The target is a SnoaL-like domain-containing protein from Rhodococcus. Its site combines strands with neighboring helices and loops, and is rich in hydrophobic side chains.

Target sequence: MIGTHSITETSLGGDTERFLAFVSPEVVVEEPEFLSYGGKYQGFAGFQELFATLASKFDLAGMTVDRLVVDGDYVCAFGRVPILGGDDLVSFAERSIFENGKVTNFRVYLYDTGDLGVGRDPERLVL

Starting nanobody: QVQLVESGGGSAQPGGSLRLSCAVSGSIDNILAMGWFRQAPGKQRELVARIVRAGNSPNYADSVKGRFTISRDNGWNTVYLQSNSLKPEDSAVYYCNVVEVVLSIFILEDYWGQGTQVTVSS

Structure prediction before any mutation:
Amino acid sequence: MIGTHSITETSLGGDTERFLAFVSPEVVVEEPEFLSYGGKYQGFAGFQELFATLASKFDLAGMTVDRLVVDGDYVCAFGRVPILGGDDLVSFAERSIFENGKVTNFRVYLYDTGDLGVGRDPERLVL
Amino acid sequence: QVQLVESGGGSAQPGGSLRLSCAVSGSIDNILAMGWFRQAPGKQRELVARIVRAGNSPNYADSVKGRFTISRDNGWNTVYLQSNSLKPEDSAVYYCNVVEVVLSIFILEDYWGQGTQVTVSS
Repeated sequence: MIGTHSITETSLGGDTERFLAFVSPEVVVEEPEFLSYGGKYQGFAGFQELFATLASKFDLAGMTVDRLVVDGDYVCAFGRVPILGGDDLVSFAERSIFENGKVTNFRVYLYDTGDLGVGRDPERLVL
Repeated sequence: QVQLVESGGGSAQPGGSLRLSCAVSGSIDNILAMGWFRQAPGKQRELVARIVRAGNSPNYADSVKGRFTISRDNGWNTVYLQSNSLKPEDSAVYYCNVVEVVLSIFILEDYWGQGTQVTVSS
């Protein structure tokens, strides 16, 4: 299952068993605070909310994972995803922490933001 | 092209053992987990054992705990199922499974073998 499927469709339709196999119901998903949708998302409901937002901003079918690095309980996926409505690719890293074979903590890091818009406080990014 | 090549199936008597092997042919660079499923006639395919690369964490169906052991080589190119103390209820087609991270840890792809028959006489 890849691409444009919503988490609701994935969780309830074809991929519920697989999703539950690898994701803790207590999962915390973190997006960079400087994004308009940044912050923490708790559990399956939080993840569902986040995924709907991501699908509205990114061409998820065009996402690729370039490299997966595993060290102990840490899994880092490095990839790129196109922004909807433009030419920009966003480079990202996703760091997952596993406990007993399931992701409990997931954090996104961005190398560049393209036109994602820095939503909360742009002055905090003054370098 | 990716292929999963299973071996080691066959017939056994109750109490016997079989060792299943599954070799990954081709390139799967972002493996998250390897495992074994089985399907008996008239039943749904069910997980038998899975080992997750993160933490090297095995997980087993309750019906096989203590009797079956999943393992893999250091390179994650081959997954094994040591199936001991076999019972007639273990008779099924066994499928090798590899899970790849495609777009994120939450967007995964399954690869499946063709299946190998395990038959335990009653």

Nothing here is measured: every structure and outcome is computed. Numbering is sequential along each chain, not by an antibody scheme. Swaps are always in the binder, and the best design so far is the template.

Binder N30 hydrogen-bonds to target L68's backbone, A54 meets target F98, S104 grazes target E94, and I105 touches target F98, V103 and F106. Can you tell whether predicted binding gets worse or better with N30→S, A54→F, S104→G and I105→W? Much worse, most likely. No reliable pose emerges. Two added rings may crowd the site, though no swap is isolated.

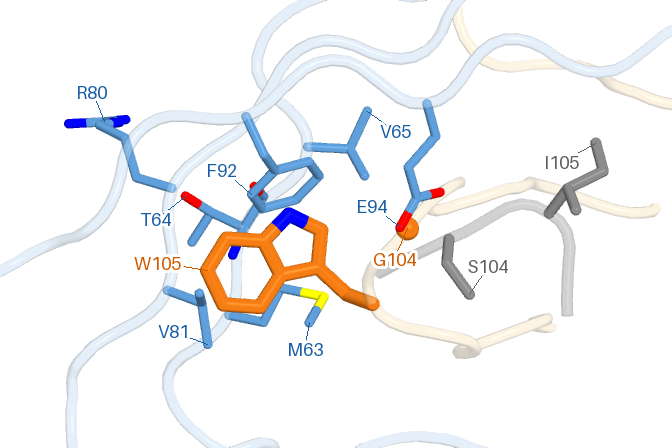
I105→W and S104→G on the template's pose near target M63, V65 and E94, with old side chains gray, new ones orange and target residues blue. In every panel, a dashed line is a polar contact in that particular model; the discussion ignores those that don't recur across predictions.

In CDR2, R50 and V52 lean on target F22, V52 also reaching target F98 and G101. Binder S57 and I107 make only glancing contact. Would R50→H, V52→Y, S57→L and I107→F be a predicted gain or loss? A large loss. The placement becomes uncertain, perhaps because tyrosine overfills valine's space.

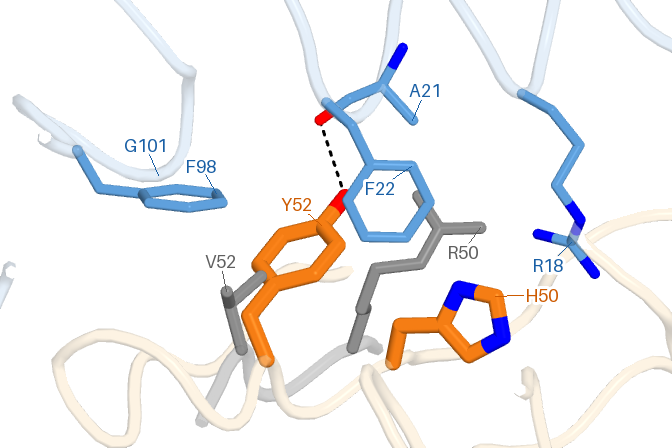
V52→Y and R50→H near target R18, F22 and F98.

Binder L32 touches target F22 and F98, G55 pairs backbones with target G72, S57 grazes a target loop, and D110 forms a salt bridge with target R18. Is the L32→R, G55→R, S57→T, D110→H variant predicted to be affinity-enhancing, affinity-reducing or neutral? Strongly affinity-reducing. It has no dependable pose. Putting charge in a hydrophobic patch and removing the bridging acid could both hurt.

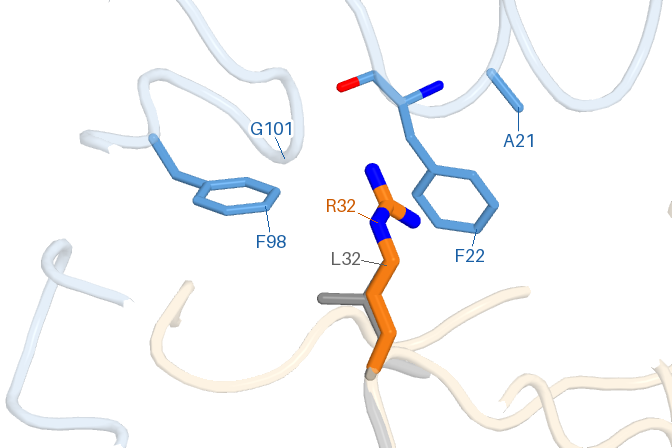
L32→R on the template's pose near target F22 and F98.

V52→K and G55→Y replace the CDR2 residues meeting target F22 and G72, respectively. Is this variant expected to keep, gain or lose binding? Likely to lose much of it. The complex is poorly defined. Lysine may be costly to bury, and the backbone pairing may need glycine's flexibility.

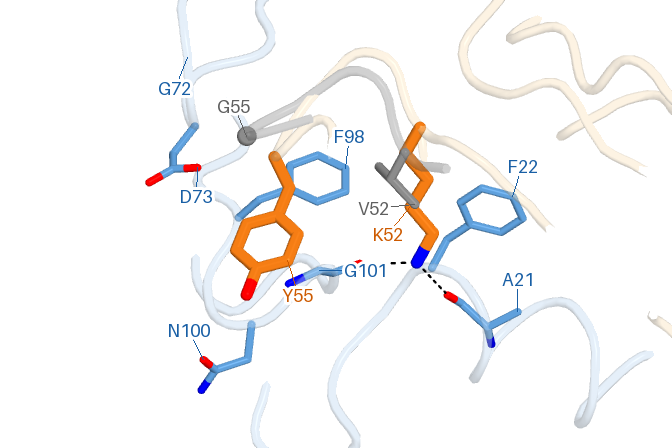
V52→K and G55→Y near target F22, G72 and F98.

Binder R53 rests on target V70, and L103 in CDR3 on target M63. Can the R53→K, L103→Y variant out-bind the template in prediction? No, it roughly ties. Both contacts persist, though binder D110 packs less against target R18. The replacements seem to do much the same jobs.

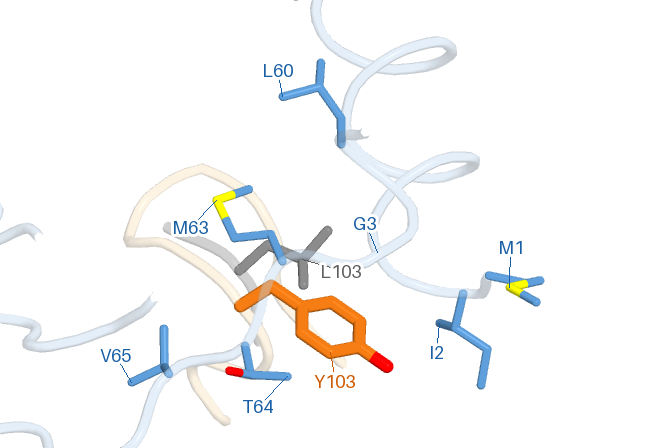
L103→Y near target L60, M63 and V65.

Binder F106 nestles among target F19, V23, F47 and F106, while L32, R53 and G55 meet target F22, V70 and G72, respectively. Is predicted binding gained or reduced with L32→E, R53→K, G55→L and F106→Y? Greatly reduced. No clear pose survives. Since R53→K was tolerated before, suspicion falls on the lost glycine or on polar groups entering oily surroundings.

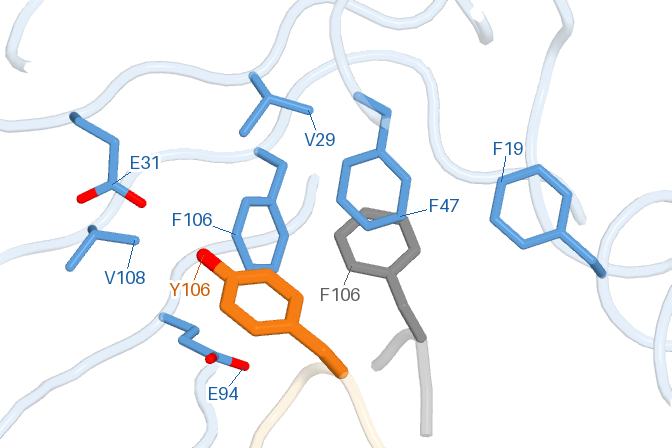
F106→Y on the template's pose near target F19, V29 and F47.

Binder A33 touches target F22, V102 pairs backbones with target V65, and D110 bridges to target R18. Does predicted binding get worse or better with A33→V, V102→I and D110→E? Much worse, most likely. These conservative swaps leave the pose unresolved. Each adds bulk, hinting at a tight fit.

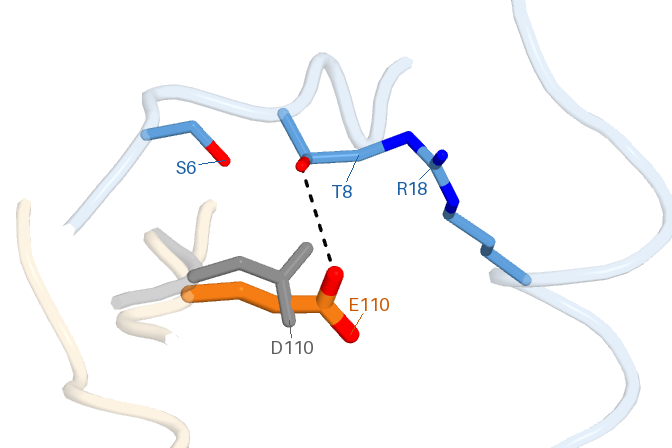
D110→E near target T8 and R18.

Binder R53 meets target V70, L103 meets target M63, and L108 and D110 both touch target R18. Would R53→M, L103→I, L108→M and D110→I be a modelled gain or loss? A heavy loss. No trustworthy placement results, possibly because isoleucine cannot form the salt bridge.

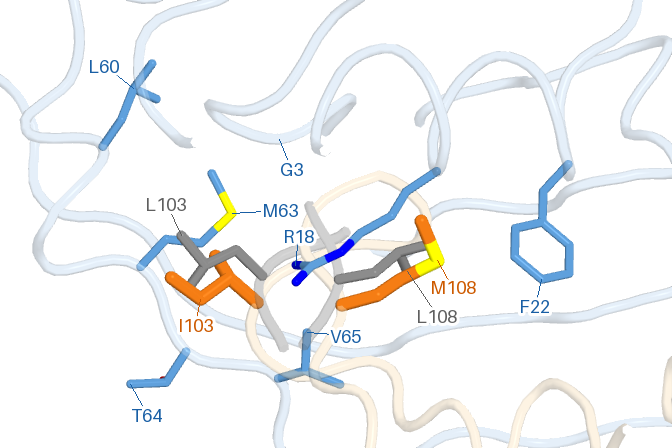
L103→I and L108→M near target R18, F22 and M63.

D29 in CDR1 has no lasting target contact, and binder L103 lies against target M63. How would you classify the predicted effect of D29→S with L103→M? Affinity-enhancing. Methionine reaches target A61 as well as M63, and binder S104 gains a hydrogen bond to target E94. The flexible side chain may help CDR3 settle, although S29, still out of contact, could contribute. Both swaps enter the template.

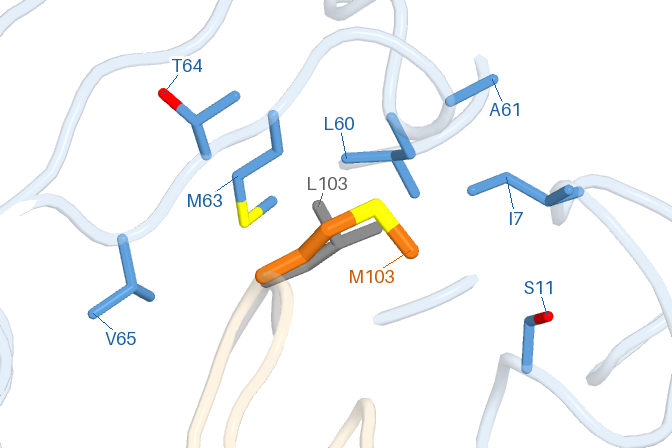
L103→M near target A61, M63 and V65.

Binder L32 and V99 both touch target F22, and D110 pairs with target R18. Should we expect the L32→F, V99→I, D110→I variant to keep, gain or lose binding? Likely to lose a great deal. Its position is uncertain. The two hydrophobic swaps preserve their chemistry, so the missing acid is a plausible cause.

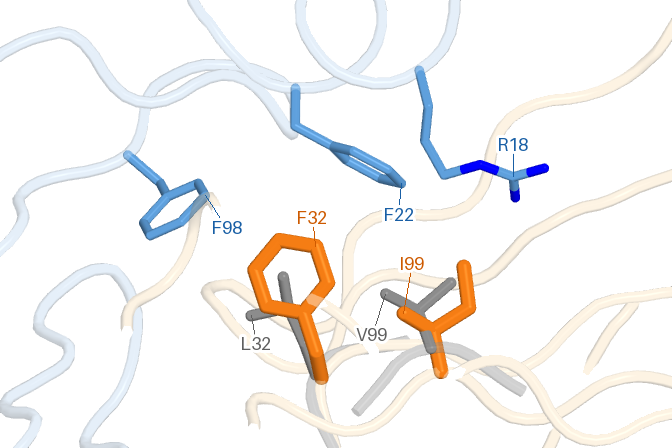
L32→F and V99→I near target R18, F22 and F98.

Binder R53 contacts target V70, and V102 bonds to target V65's backbone. Can R53→L with V102→F be expected to out-bind the template? No, it falls short. Leucine only brushes target V70, and phenylalanine trades the backbone bond for contact with target I7. Binder W112 gains a backbone bond to target T4, apparently too little compensation.

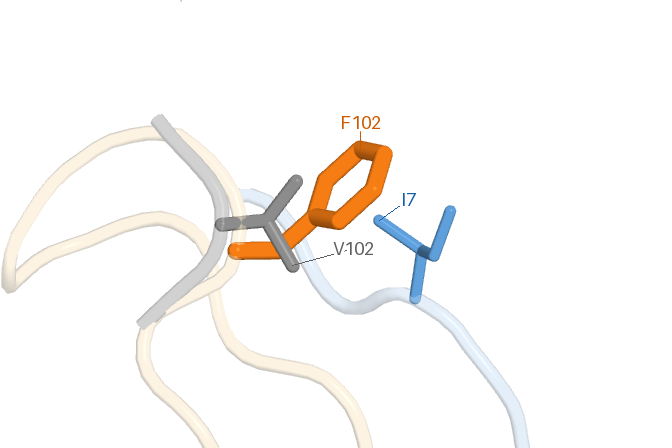
V102→F near target I7.

Binder L32 touches target F22 and F98, S104 hydrogen-bonds to target E94, and L108 meets target R18 and F22. Is computed binding gained or reduced with L32→D, S104→M and L108→I? Sharply reduced. No convincing pose appears. Aspartate probably suits the aromatic patch poorly, and methionine lacks serine's hydroxyl.

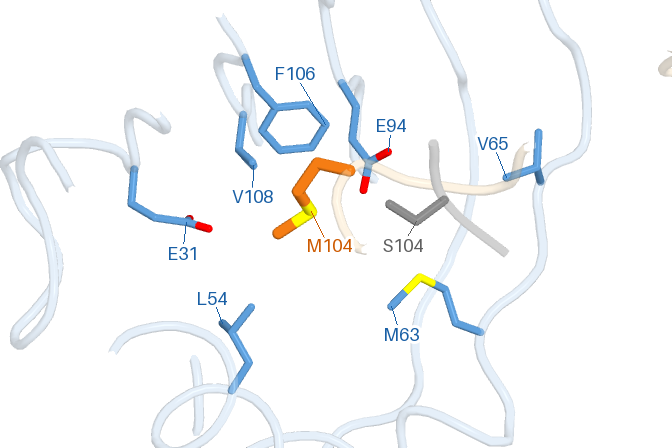
S104→M on the template's pose near target M63, V65 and E94.

Binder V52 sits against target F22, F98 and G101, R53 against target V70, and I107 against target L12 and M63. Can you tell whether predicted binding worsens or improves with V52→S, R53→Q and I107→L? It most likely worsens greatly. The docking is unreliable, perhaps because serine cannot supply valine's snug hydrophobic fit.

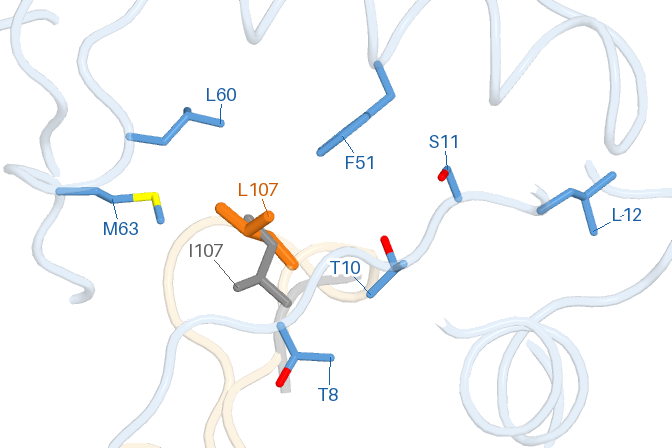
I107→L near target L12, F51 and M63.

Binder L32 touches target F22 and F98, V101 target L68, M103 target A61 and M63, and I105 target E94, F98 and F106. Would L32→I, V101→Y, M103→F and I105→F be a predicted gain or loss? Neither one. Tyrosine hydrogen-bonds to target E94, and both new phenylalanines find aromatic partners. However, I32 leaves target F22 and F98, and binder F106 exchanges its neighbors for target F51 and L54. The effects seem to cancel.

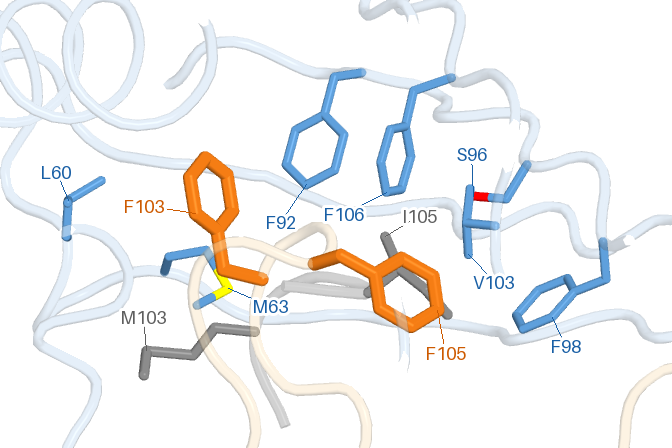
I105→F and M103→F near target M63, F92 and F98.

Binder L32 and R50 touch target F22, S57 has no lasting contact, and M103 meets target A61 and M63. Is the L32→F, R50→I, S57→V, M103→G variant predicted to enhance affinity, reduce it or be neutral? Affinity-enhancing. F32 lies against target F22 and F98, I50 keeps the F22 contact, and V57 reaches target N100 and G101. Glycine makes little contact but may let CDR3 adjust: binder residues 105 and 106 gain target V103, while a few other contacts lapse. Credit cannot be divided, and all four swaps carry forward.

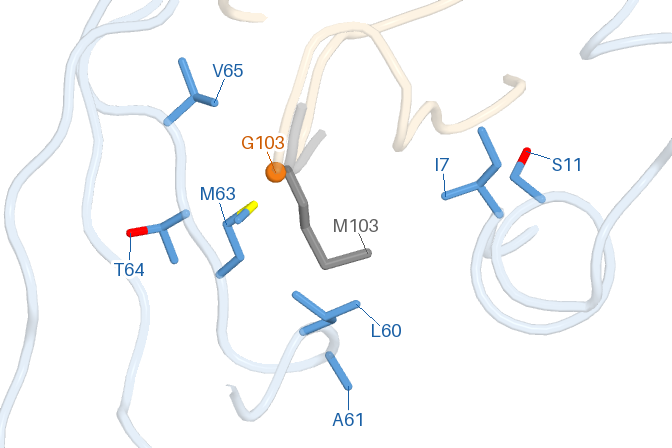
M103→G near target A61, M63 and V65.

Binder R53 touches target V70, L108 touches target F22, E109 skims target H5 and I7, and Y111 has no regular partner. Is the R53→I, L108→M, E109→Q, Y111→H variant expected to keep, gain or lose binding? Likely to lose substantially. I53 and M108 keep their contacts, Q109 and H111 hold none, and CDR3 lets go of target V103. These modest changes hardly explain so large a drop.

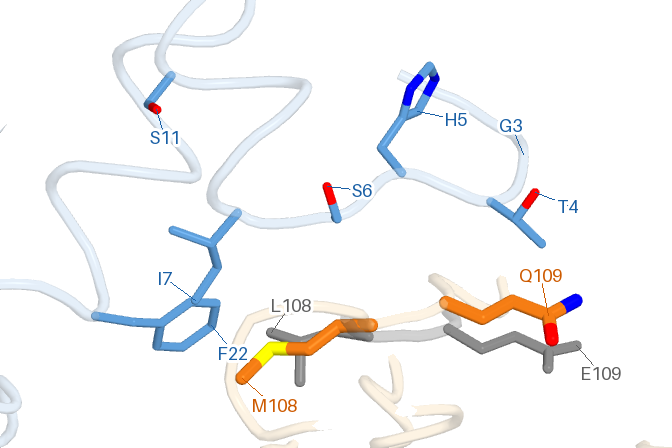
L108→M and E109→Q near target H5, I7 and F22.

Binder I50 touches target F22 and V99 grazes target R18, while I105 meets target V103 and F106 and bonds through its backbone to target E94. Can the I50→R, V99→I, I105→L variant out-bind the template in prediction? Yes, it can. The pose shifts, and L105 keeps the backbone bond while settling among target V29, F47, L50, L54 and F106. I99 reaches target F22, and binder N30 adds a bond to target V65's backbone. The new packing plausibly outweighs the restored R50's like charge near target R18. All three swaps are kept.

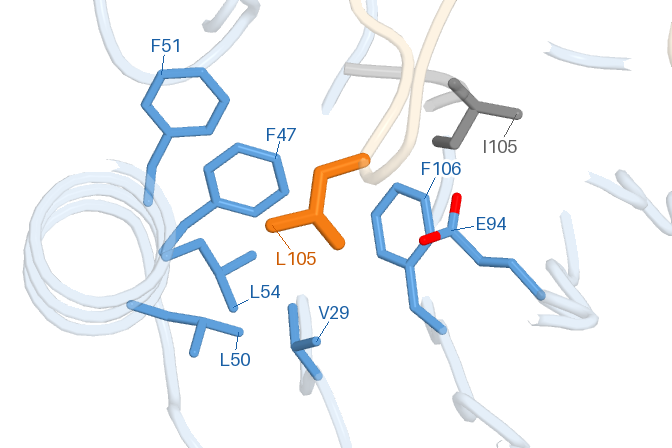
I105→L near target V29, F47, L50 and L54, with the old binder laid onto the new pose.

This variant is the best overall, with a confidently modelled interface and far better predicted binding than the start. It carries D29→S, L32→F, S57→V, V99→I, L103→G and I105→L.

Final sequence: QVQLVESGGGSAQPGGSLRLSCAVSGSISNIFAMGWFRQAPGKQRELVARIVRAGNVPNYADSVKGRFTISRDNGWNTVYLQSNSLKPEDSAVYYCNVIEVVGSLFILEDYWGQGTQVTVSS

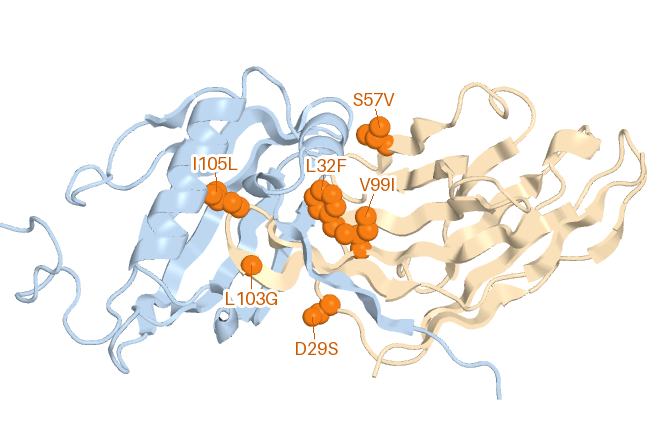
The final complex, target pale blue and binder pale orange, with side chains that differ from the start as orange spheres.

The predictions favor hydrophobic cover for target F22 and F98, supplied by binder F32, V52 and I99, with V57 alongside on the target's loop. In CDR3 they favor leucine at 105 and phenylalanine at 106 against the target's nonpolar residues, while 103 accepts very different sizes. The favored polar anchors are binder S104 to target E94, D110 to target R18, and the bonds from N30 and G55 to the target's backbone.

They argue against charge at binder position 32 and against replacing V52, G55, S104, L108 or D110. Every variant doing so fares far worse, although each carries other swaps too, so these cautions remain inferences.